# Design review: an antibody Fv against a Gilliamella LexA DNA-binding domain protein

The starting design is a 226-residue antibody Fv that has no reliably predicted position on its target, a LexA repressor DNA-binding domain-containing protein from Gilliamella. The target sequence used here may be a single domain of that protein.

Target sequence: MTELTKKQKNVLDAIKEFIKTNGYPPTRSEMASFFNYKSTNAIECFFKSLQKKGHIKIIKGIARGIILVDREV

Starting design: VH: EVQLVESGGNLVQPGGSLRLSCEVSGFNMDVNFLSWVRQAPGQGLEWLSIIRPMDVTFYAESVKDRFTISRPDSKNTLYLQMNSLRAEDTGTYFCARARLTPHSPLDVWGQGTTVTVSS VL: DIQMTQSPSSLSASVGDRVTITCQASQDISKKLNWYQQKPGKAPKLLIYGASKLHTGVSSKFSGSGSGTHFTLTISSLQPEDIATYYCQQNKSNVYSFGGGTKVEIK

A model of the two together, with the target as the first chain:
Amino acid sequence: MTELTKKQKNVLDAIKEFIKTNGYPPTRSEMASFFNYKSTNAIECFFKSLQKKGHIKIIKGIARGIILVDREV
Amino acid sequence: EVQLVESGGNLVQPGGSLRLSCEVSGFNMDVNFLSWVRQAPGQGLEWLSIIRPMDVTFYAESVKDRFTISRPDSKNTLYLQMNSLRAEDTGTYFCARARLTPHSPLDVWGQGTTVTVSS
Amino acid sequence: DIQMTQSPSSLSASVGDRVTITCQASQDISKKLNWYQQKPGKAPKLLIYGASKLHTGVSSKFSGSGSGTHFTLTISSLQPEDIATYYCQQNKSNVYSFGGGTKVEIK
């Protein structure tokens, strides 16, 4: 399994914390705002990397379409 | 259990420096917002600083250039470095957490640590 | 910076009274307004967030309303345990600010 960068780990942990607190996954807009990005492009890249490394699944066409993968589900 | 515990408050002379610590537990502080808030004796609350994800920092104008908020990697500790201290910096200093939510209220507070700046 | 003006600065009321505290923002902050209670010698405690949302474990005698620049906190029936100073706080911008506080006492 490929190791996450510090930034990738923080994005994954932020997704987990958001779900724990709210009961549903964050949108890309919410994540961009929390990380002080001007657009969702960086967040989209993080999501794709996290999916490629097996940490999340992205459900296309759904704004909150993120499922955590691994032993934590 | 989420906990914040401040320490490092002391008596210092004007012009001196002091570093406050806030030990955090129960959450990943790197992906949460953390603030310092102070209260002079008999006065209201004054927000001082916030550190956000990606270690983006913001400061109240009153402490900009004198105070530095930080949270170094591999520690569960938030710091406030205070330089060029003045008598008006006397007060109780709280650390507080804003959750990673759309509204981000300060939902958990420490008990505070007291700083006295006098000659 | 967004300035928060709180009124009154202090008030006295009788047990059972309905108490209203107001907070005015120097610019539109939408609903990015929180209310805190602080008892003497204690840390502040979150009551209301997002102008009107009750924080978990807080009594429903507290309620908040408002949007834009004018906000209120209401205590429906004042009791001795509600003696405290109440603060509003905006989080619309990355630079937060508190109102000056309202000290609430029992006559």
């Amino acid at each position: 399994m490929t190791e996450l960068t510090k930034k990738q780990k923080n994005v994954l942990d932020a997704i987990k914390e958001f779900i724990k607190t709210n009961g549903y996954p964050p949108t890309r807009s919410e994540m961009a705002s929390f990380f002080n990005y001007k657009s969702t492009n960086a967040i989209e890249c993080f999501f794709k990397s996290l999916q490629k490394k097996g940490h999340i699944k992205i459900i296309k066409g759904i704004a909150r379409g993120i499922i955590l993968v691994d032993r934590e589900v | 259990e989420v906990q914040l515990v401040e320490s490092g408050g002391n008596l210092v002379q004007p012009g001196g420096s002091l570093r406050l610590s806030c030990e955090v537990s129960g959450f990943n502080m790197d992906v949460n917002f953390l603030s310092w808030v102070r209260q002079a004796p008999g006065q209201g609350l004054e927000w001082l600083s916030i550190i956000r994800p990606m270690d983006v920092t913001f400061y109240a104008e009153s402490v900009k250039d004198r105070f530095t908020i930080s949270r170094p990697d591999s520690k569960n500790t938030l710091y406030l470095q205070m330089n060029s201290l003045r008598a008006e910096d006397t007060g109780t200093y709280f650390c507080a957490r804003a959750r990673l939510t759309p509204h981000s209220p300060l939902d958990v507070w420490g008990q505070g640590t007291t700083v006295t700046v006098s000659s | 910076d967004i300035q928060m003006t709180q009124s009154p600065s202090s008030l006295s009321a009788s047990v059972g009274d309905r108490v209203t505290i107001t907070c005015q923002a120097s610019q539109d902050i939408s609903k990015k307004l929180n209310w805190y209670q602080q008892k003497p010698g204690k840390a502040p405690k979150l009551l209301i967030y997002g102008a009107s949302k009750l924080h978990t474990g807080v009594s429903s005698k507290f309620s908040g309303s408002g949007s834009g620049t004018h906000f209120t906190l209401t205590i429906s029936s004042l009791q001795p345990e509600d003696i405290a100073t109440y603060y509003c706080q905006q989080n619309k911008s990355n630079v937060y600010s508190f109102g000056g506080g309202t000290k609430v006492e029992i006559k």

Every structure and outcome here is a computed view of the interface, not a laboratory measurement. Binder residues carry H: for the heavy chain or L: for the light chain, and residues without a prefix belong to the target. Numbering runs sequentially along each chain and follows no antibody scheme. Each design adds one mutation to the running best, which at first is the starting design.

## Design 1: H:N32D

This mutation replaces a neutral amide in CDR-H1 with a carboxylate of similar size. With the starting pose uncertain, H:N32 has no assignable contacts. For the H:N32D variant, we'd expect binding to be weaker than the running best's. Its pose is also uncertain, so contacts cannot explain the decline, and the starting design stays.

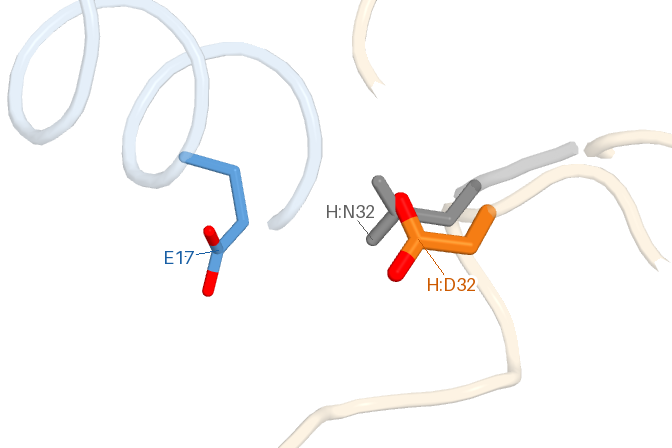
Close-up of H:N32D with target E17, showing the old side chain in gray, the new one in orange and the target in blue. Each close-up shows one of several predicted models, with close polar atoms joined by dashes; the discussion ignores those that don't recur across predictions.

## Design 2: H:R99H

In CDR-H3, a long, positive arginine with no assignable partner becomes a shorter, mostly neutral histidine. With H:R99H in place, binding is expected to decrease relative to the running best. The Fv still cannot be placed reliably, which leaves the cause open. Arginine is kept.

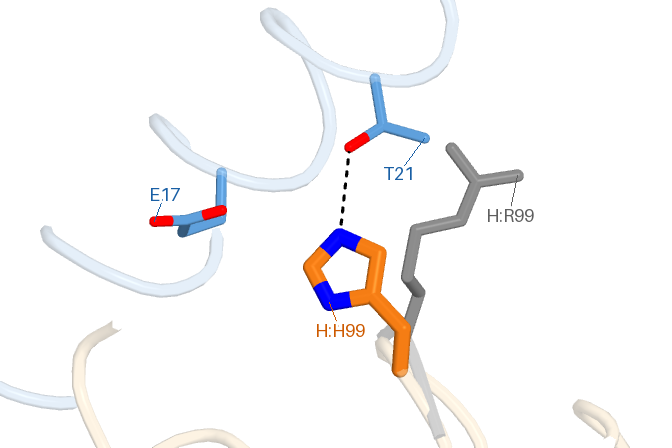
Close-up of H:R99H with target E17 and T21.

## Design 3: H:R52K

H:R52 in CDR-H2, likewise without defined contacts, becomes lysine, keeping its positive charge. The variant's affinity is estimated to be higher than that of the running best. The Fv now takes a defined pose, in which H:K52 just grazes F34. So light a contact hardly explains the gain, but the slimmer lysine may fit where arginine's broad guanidinium group does not. H:R52K is carried forward.

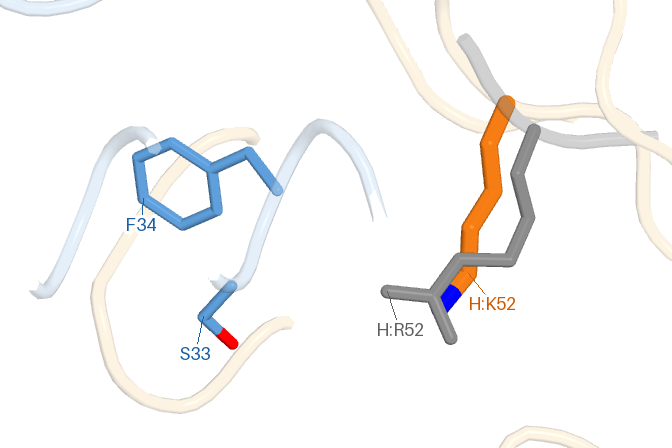
Close-up of H:R52K with target S33 and F34.

## Design 4: H:F33E

H:F33 in CDR-H1 rests against the target's F34, and this design changes it to glutamate. We'd expect weaker binding than the running best's. H:E33 scarcely reaches F34, and the neighbouring H:N32 loses its hydrogen bond to E17. A carboxylate is a poor partner for a nonpolar ring, and the lost packing probably unsettles the loop around it. Phenylalanine stays.

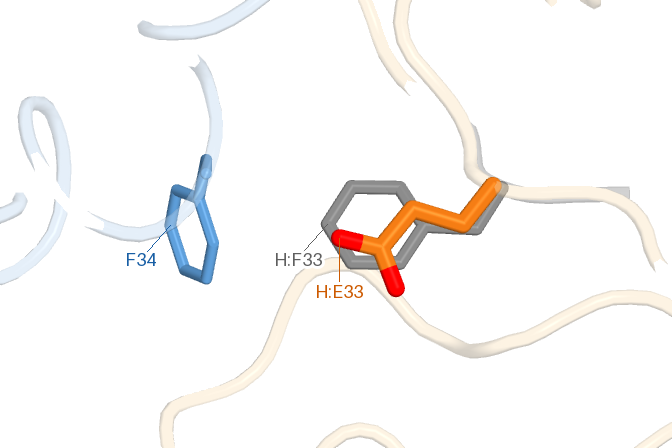
Close-up of H:F33E with target F34.

## Design 5: L:H55Y

Tyrosine replaces L:H55, a CDR-L2 residue with no persistent target contact. Binding is expected to stay about level with the running best. The tyrosine finds no lasting partner either, which suggests that the position lies outside the interface. The mutation is not carried forward.

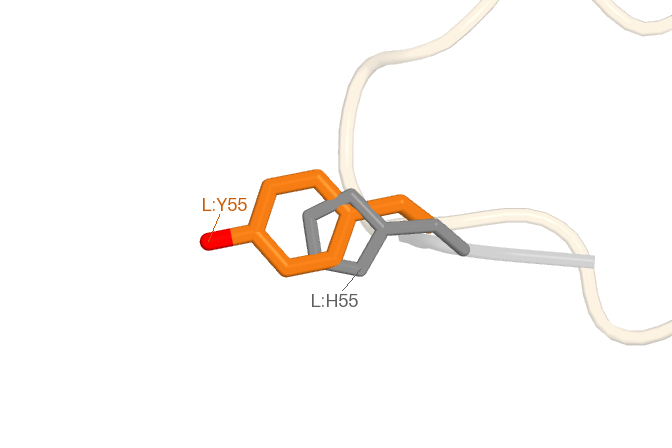
Close-up of L:H55Y, with no target residue near enough to be drawn.

## Design 6: H:P53Y

H:P53 in CDR-H2 sits against F35, and here its compact ring gives way to tyrosine. Affinity is estimated to be far lower than that of the running best. The Fv no longer has a dependable pose. A plausible reading is that the large, rigid phenol cannot fit beside F35 without displacing the loop. The running best is unchanged.

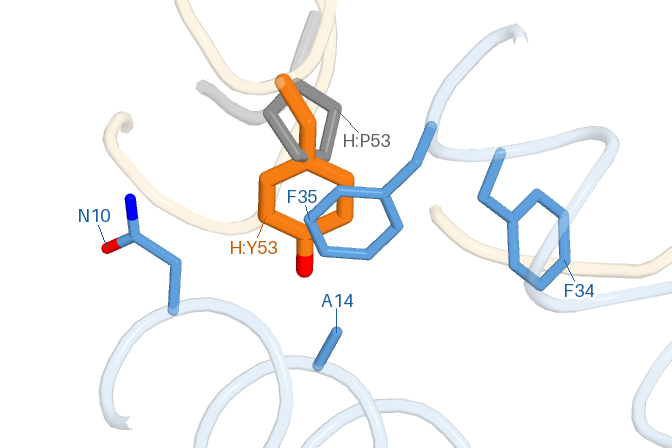
Close-up of H:P53Y with target N10, A14, F34 and F35.

## Design 7: H:F58S

H:F58 in CDR-H2, which lies against the target loop residue N36, becomes serine. For this variant, we'd expect binding to be weaker than the running best's. Serine makes no sustained contact, and L:N94 also loses its hydrogen bond to N36. The ring may give N36 a surface to rest on while the light chain engages it. H:F58 is retained.

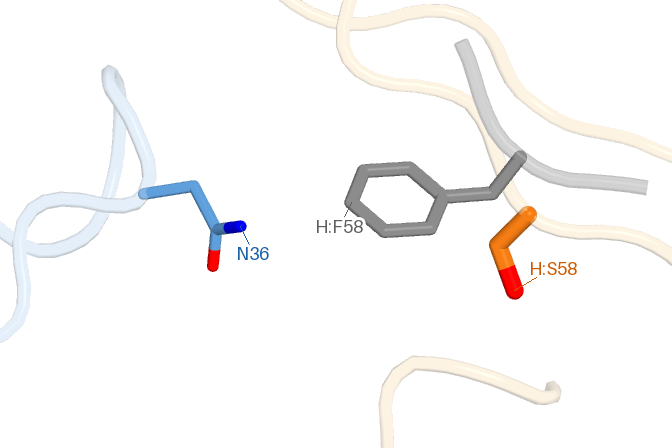
Close-up of H:F58S with target N36.

## Design 8: H:K52P

Proline takes the place of H:K52, which only brushes F34. Once this mutation is made, binding is expected to fall sharply relative to the running best. The pose becomes uncertain again. Proline restricts the backbone and removes its amide hydrogen, so a distorted CDR-H2 is a likelier cause than the loss of a marginal contact. Lysine stays, having fared better than both arginine and proline.

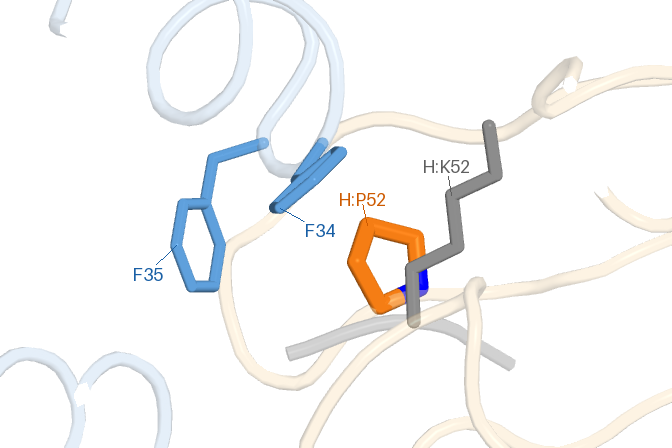
Close-up of H:K52P with target F34 and F35.

## Design 9: H:M54F

H:M54 in CDR-H2 nestles among K7, N10 and F35, and this design substitutes phenylalanine. The variant's affinity is estimated to be lower than that of the running best. H:F54 keeps those partners and also reaches Y37 and F46, so the contacts alone do not explain the result. The rigid ring may sit less comfortably than a flexible methionine despite touching more of the target. Methionine is kept.

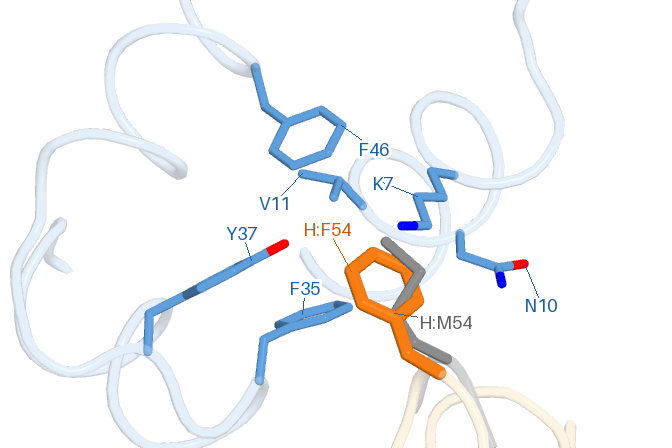
Close-up of H:M54F with target K7, N10, V11, F35, Y37 and F46.

## Design 10: H:P53L

H:P53, still resting on F35, now becomes leucine. For the H:P53L variant, we'd expect binding to be stronger than the running best's. Leucine lies against both F34 and F35. Elsewhere, H:R99 gains a hydrogen bond to T21, while H:V31 loses its packing against N10.

A medium-sized aliphatic side chain probably covers the target's adjacent phenylalanines better than proline does, without the rigid bulk of tyrosine. The changes in other loops suggest that the Fv also shifts a little. H:P53L joins H:R52K in the running best.

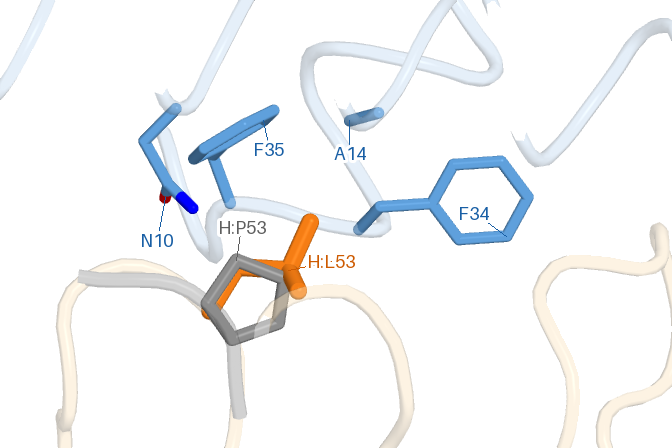
Close-up of H:P53L with target N10, A14, F34 and F35.

## Design 11: H:M54D

Aspartate replaces H:M54, which in the running best contacts K7, N10 and F35 and makes a backbone hydrogen bond to N10. With this mutation, binding is expected to decrease. H:D54 keeps only the F35 contact and forms no salt bridge with K7, despite their opposite charges. Aspartate is probably too short to span the site and costly to bury beside an aromatic ring. Methionine again stays.

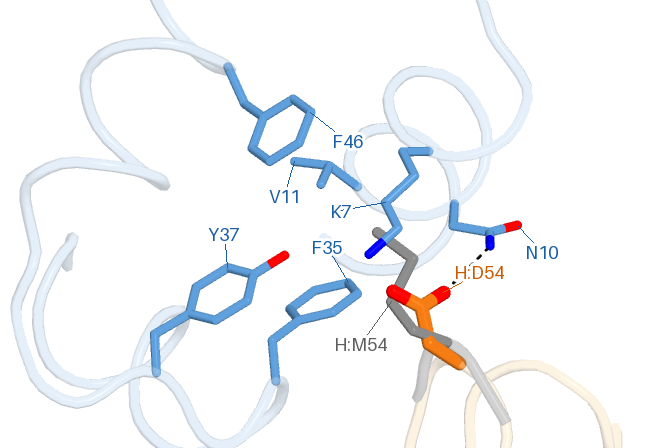
Close-up of H:M54D with target K7, N10, V11, F35, Y37 and F46.

## Design 12: H:S104L

H:S104 in CDR-H3 has no regular partner on the target and is changed to leucine. Affinity is estimated to be close to that of the running best. The leucine reaches F34, but the hydrogen bond from H:R99 to T21 disappears. The added nonpolar packing and the lost polar contact may roughly cancel. Serine is retained.

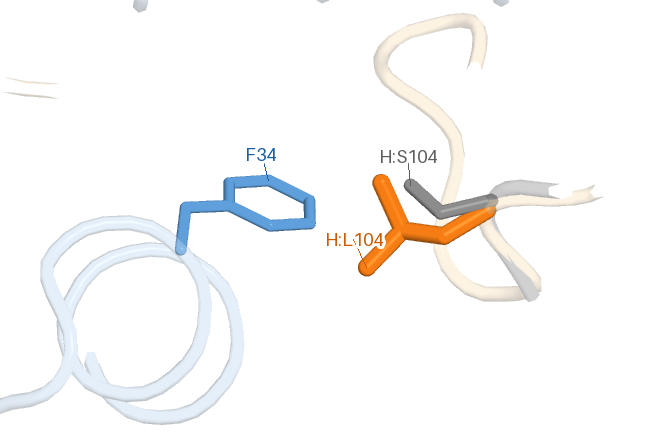
Close-up of H:S104L with target F34.

## Design 13: H:F58L

H:F58, which in the current running best only skims N36, becomes leucine. We'd expect this variant to bind more weakly than the running best. Leucine also skims N36, while H:V56 gains packing against that residue and H:K52 gains a hydrogen bond to the backbone of S33. These additions do not account for the decline. Since serine also fares worse, the position may need the breadth of an aromatic ring, and phenylalanine stays.

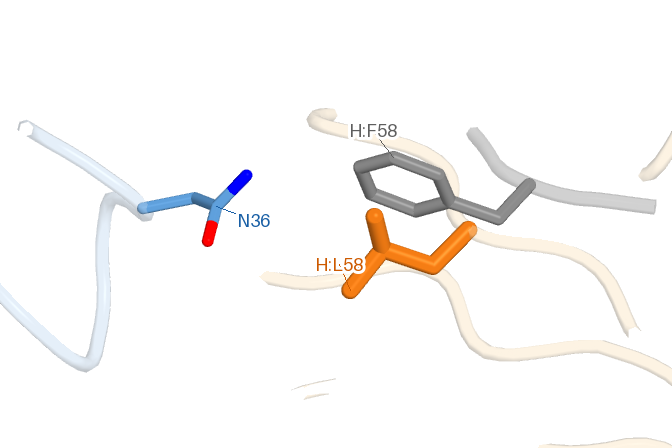
Close-up of H:F58L with target N36.

## Design 14: H:A98S

This mutation adds a hydroxyl to H:A98, a CDR-H3 residue with no consistent target contact. With H:A98S in place, binding is expected to increase relative to the running best. Serine has no consistent contact either, so no direct interaction explains the gain. It may help to position the adjoining H:R99 and H:L100, though that is conjecture. H:A98S is carried forward.

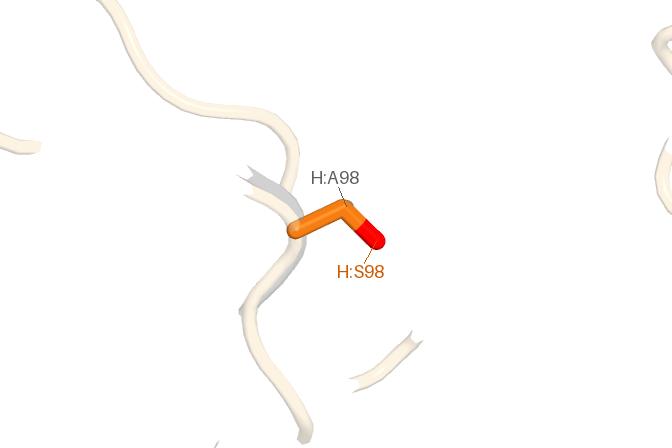
Close-up of H:A98S, with no target residue near enough to be drawn.

## Design 15: H:N32G

H:N32 hydrogen-bonds to E17, and this design replaces it with glycine. The variant's affinity is estimated to be lower than that of the running best. Glycine has no stable contact with the target, and a new backbone hydrogen bond between H:D30 and N10 apparently fails to compensate. A need for a side-chain hydrogen-bond donor facing E17 would explain both this result and that of H:N32D, since aspartate offers no donor and adds a like charge. Asparagine is kept.

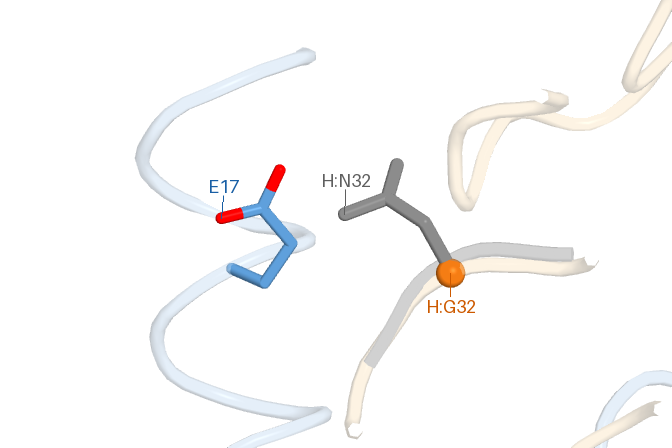
Close-up of H:N32G with target E17.

## The final design: H:R52K, H:P53L and H:A98S

The best design overall is design 14, which carries these three heavy-chain mutations and is predicted to bind far better than the starting design.

Final design: VH: EVQLVESGGNLVQPGGSLRLSCEVSGFNMDVNFLSWVRQAPGQGLEWLSIIKLMDVTFYAESVKDRFTISRPDSKNTLYLQMNSLRAEDTGTYFCARSRLTPHSPLDVWGQGTTVTVSS VL: DIQMTQSPSSLSASVGDRVTITCQASQDISKKLNWYQQKPGKAPKLLIYGASKLHTGVSSKFSGSGSGTHFTLTISSLQPEDIATYYCQQNKSNVYSFGGGTKVEIK

Its interface is modelled with confidence and is dominated by the heavy chain, which covers a largely helical surface of the target.

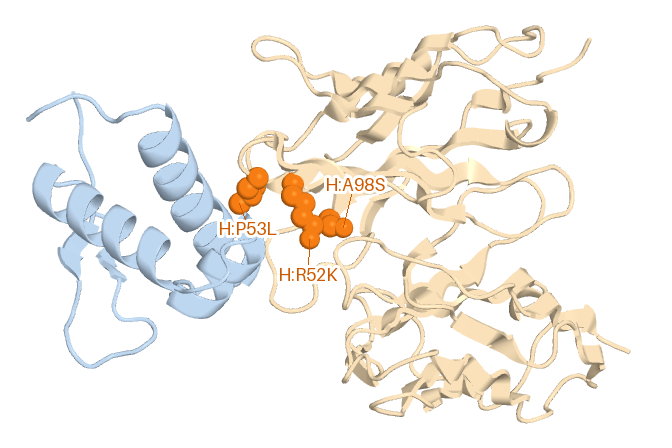
The whole final complex, with the target in pale blue, the binder in pale orange and the side chains that differ from the start as orange spheres.

## What this target wants from a binder

The predictions favor well-fitted nonpolar side chains over the target's F34 and F35. That means an aromatic ring at H:33 against F34, leucine at H:53 across both rings, and a flexible methionine at H:54 among K7, N10 and F35. Beside this patch they favor phenylalanine at H:58, lying against N36 while L:N94 hydrogen-bonds to it.

The polar side of the modelled interface centres on E17, which takes a hydrogen bond from H:N32 and forms a salt bridge with H:R99. The arginine also packs against T21 and hydrogen-bonds to it, a combination that histidine probably lacks the reach and charge to match. A neutral donor at H:32 and a long, positive side chain at H:99 are therefore favored.

Around E17, H:V31 also covers D13 and A14, while H:L100 contacts A14, E17 and F34 and makes a backbone hydrogen bond to N22. The framework residue H:D73 forms a salt bridge with K6. These binder positions, like L:N94, are never mutated here, so their importance is untested. Lysine at H:52 and serine at H:98 are favored despite little or no target contact, perhaps through their effect on loop fit.

The predictions argue most strongly against proline at H:52 and tyrosine at H:53. They also disfavor acidic side chains at H:32, H:33 and H:54, glycine at H:32, phenylalanine at H:54, and serine or leucine at H:58. Extra contacts alone do not ensure better predicted binding, and a side chain's size, flexibility and effect on its neighbours appear to matter at least as much.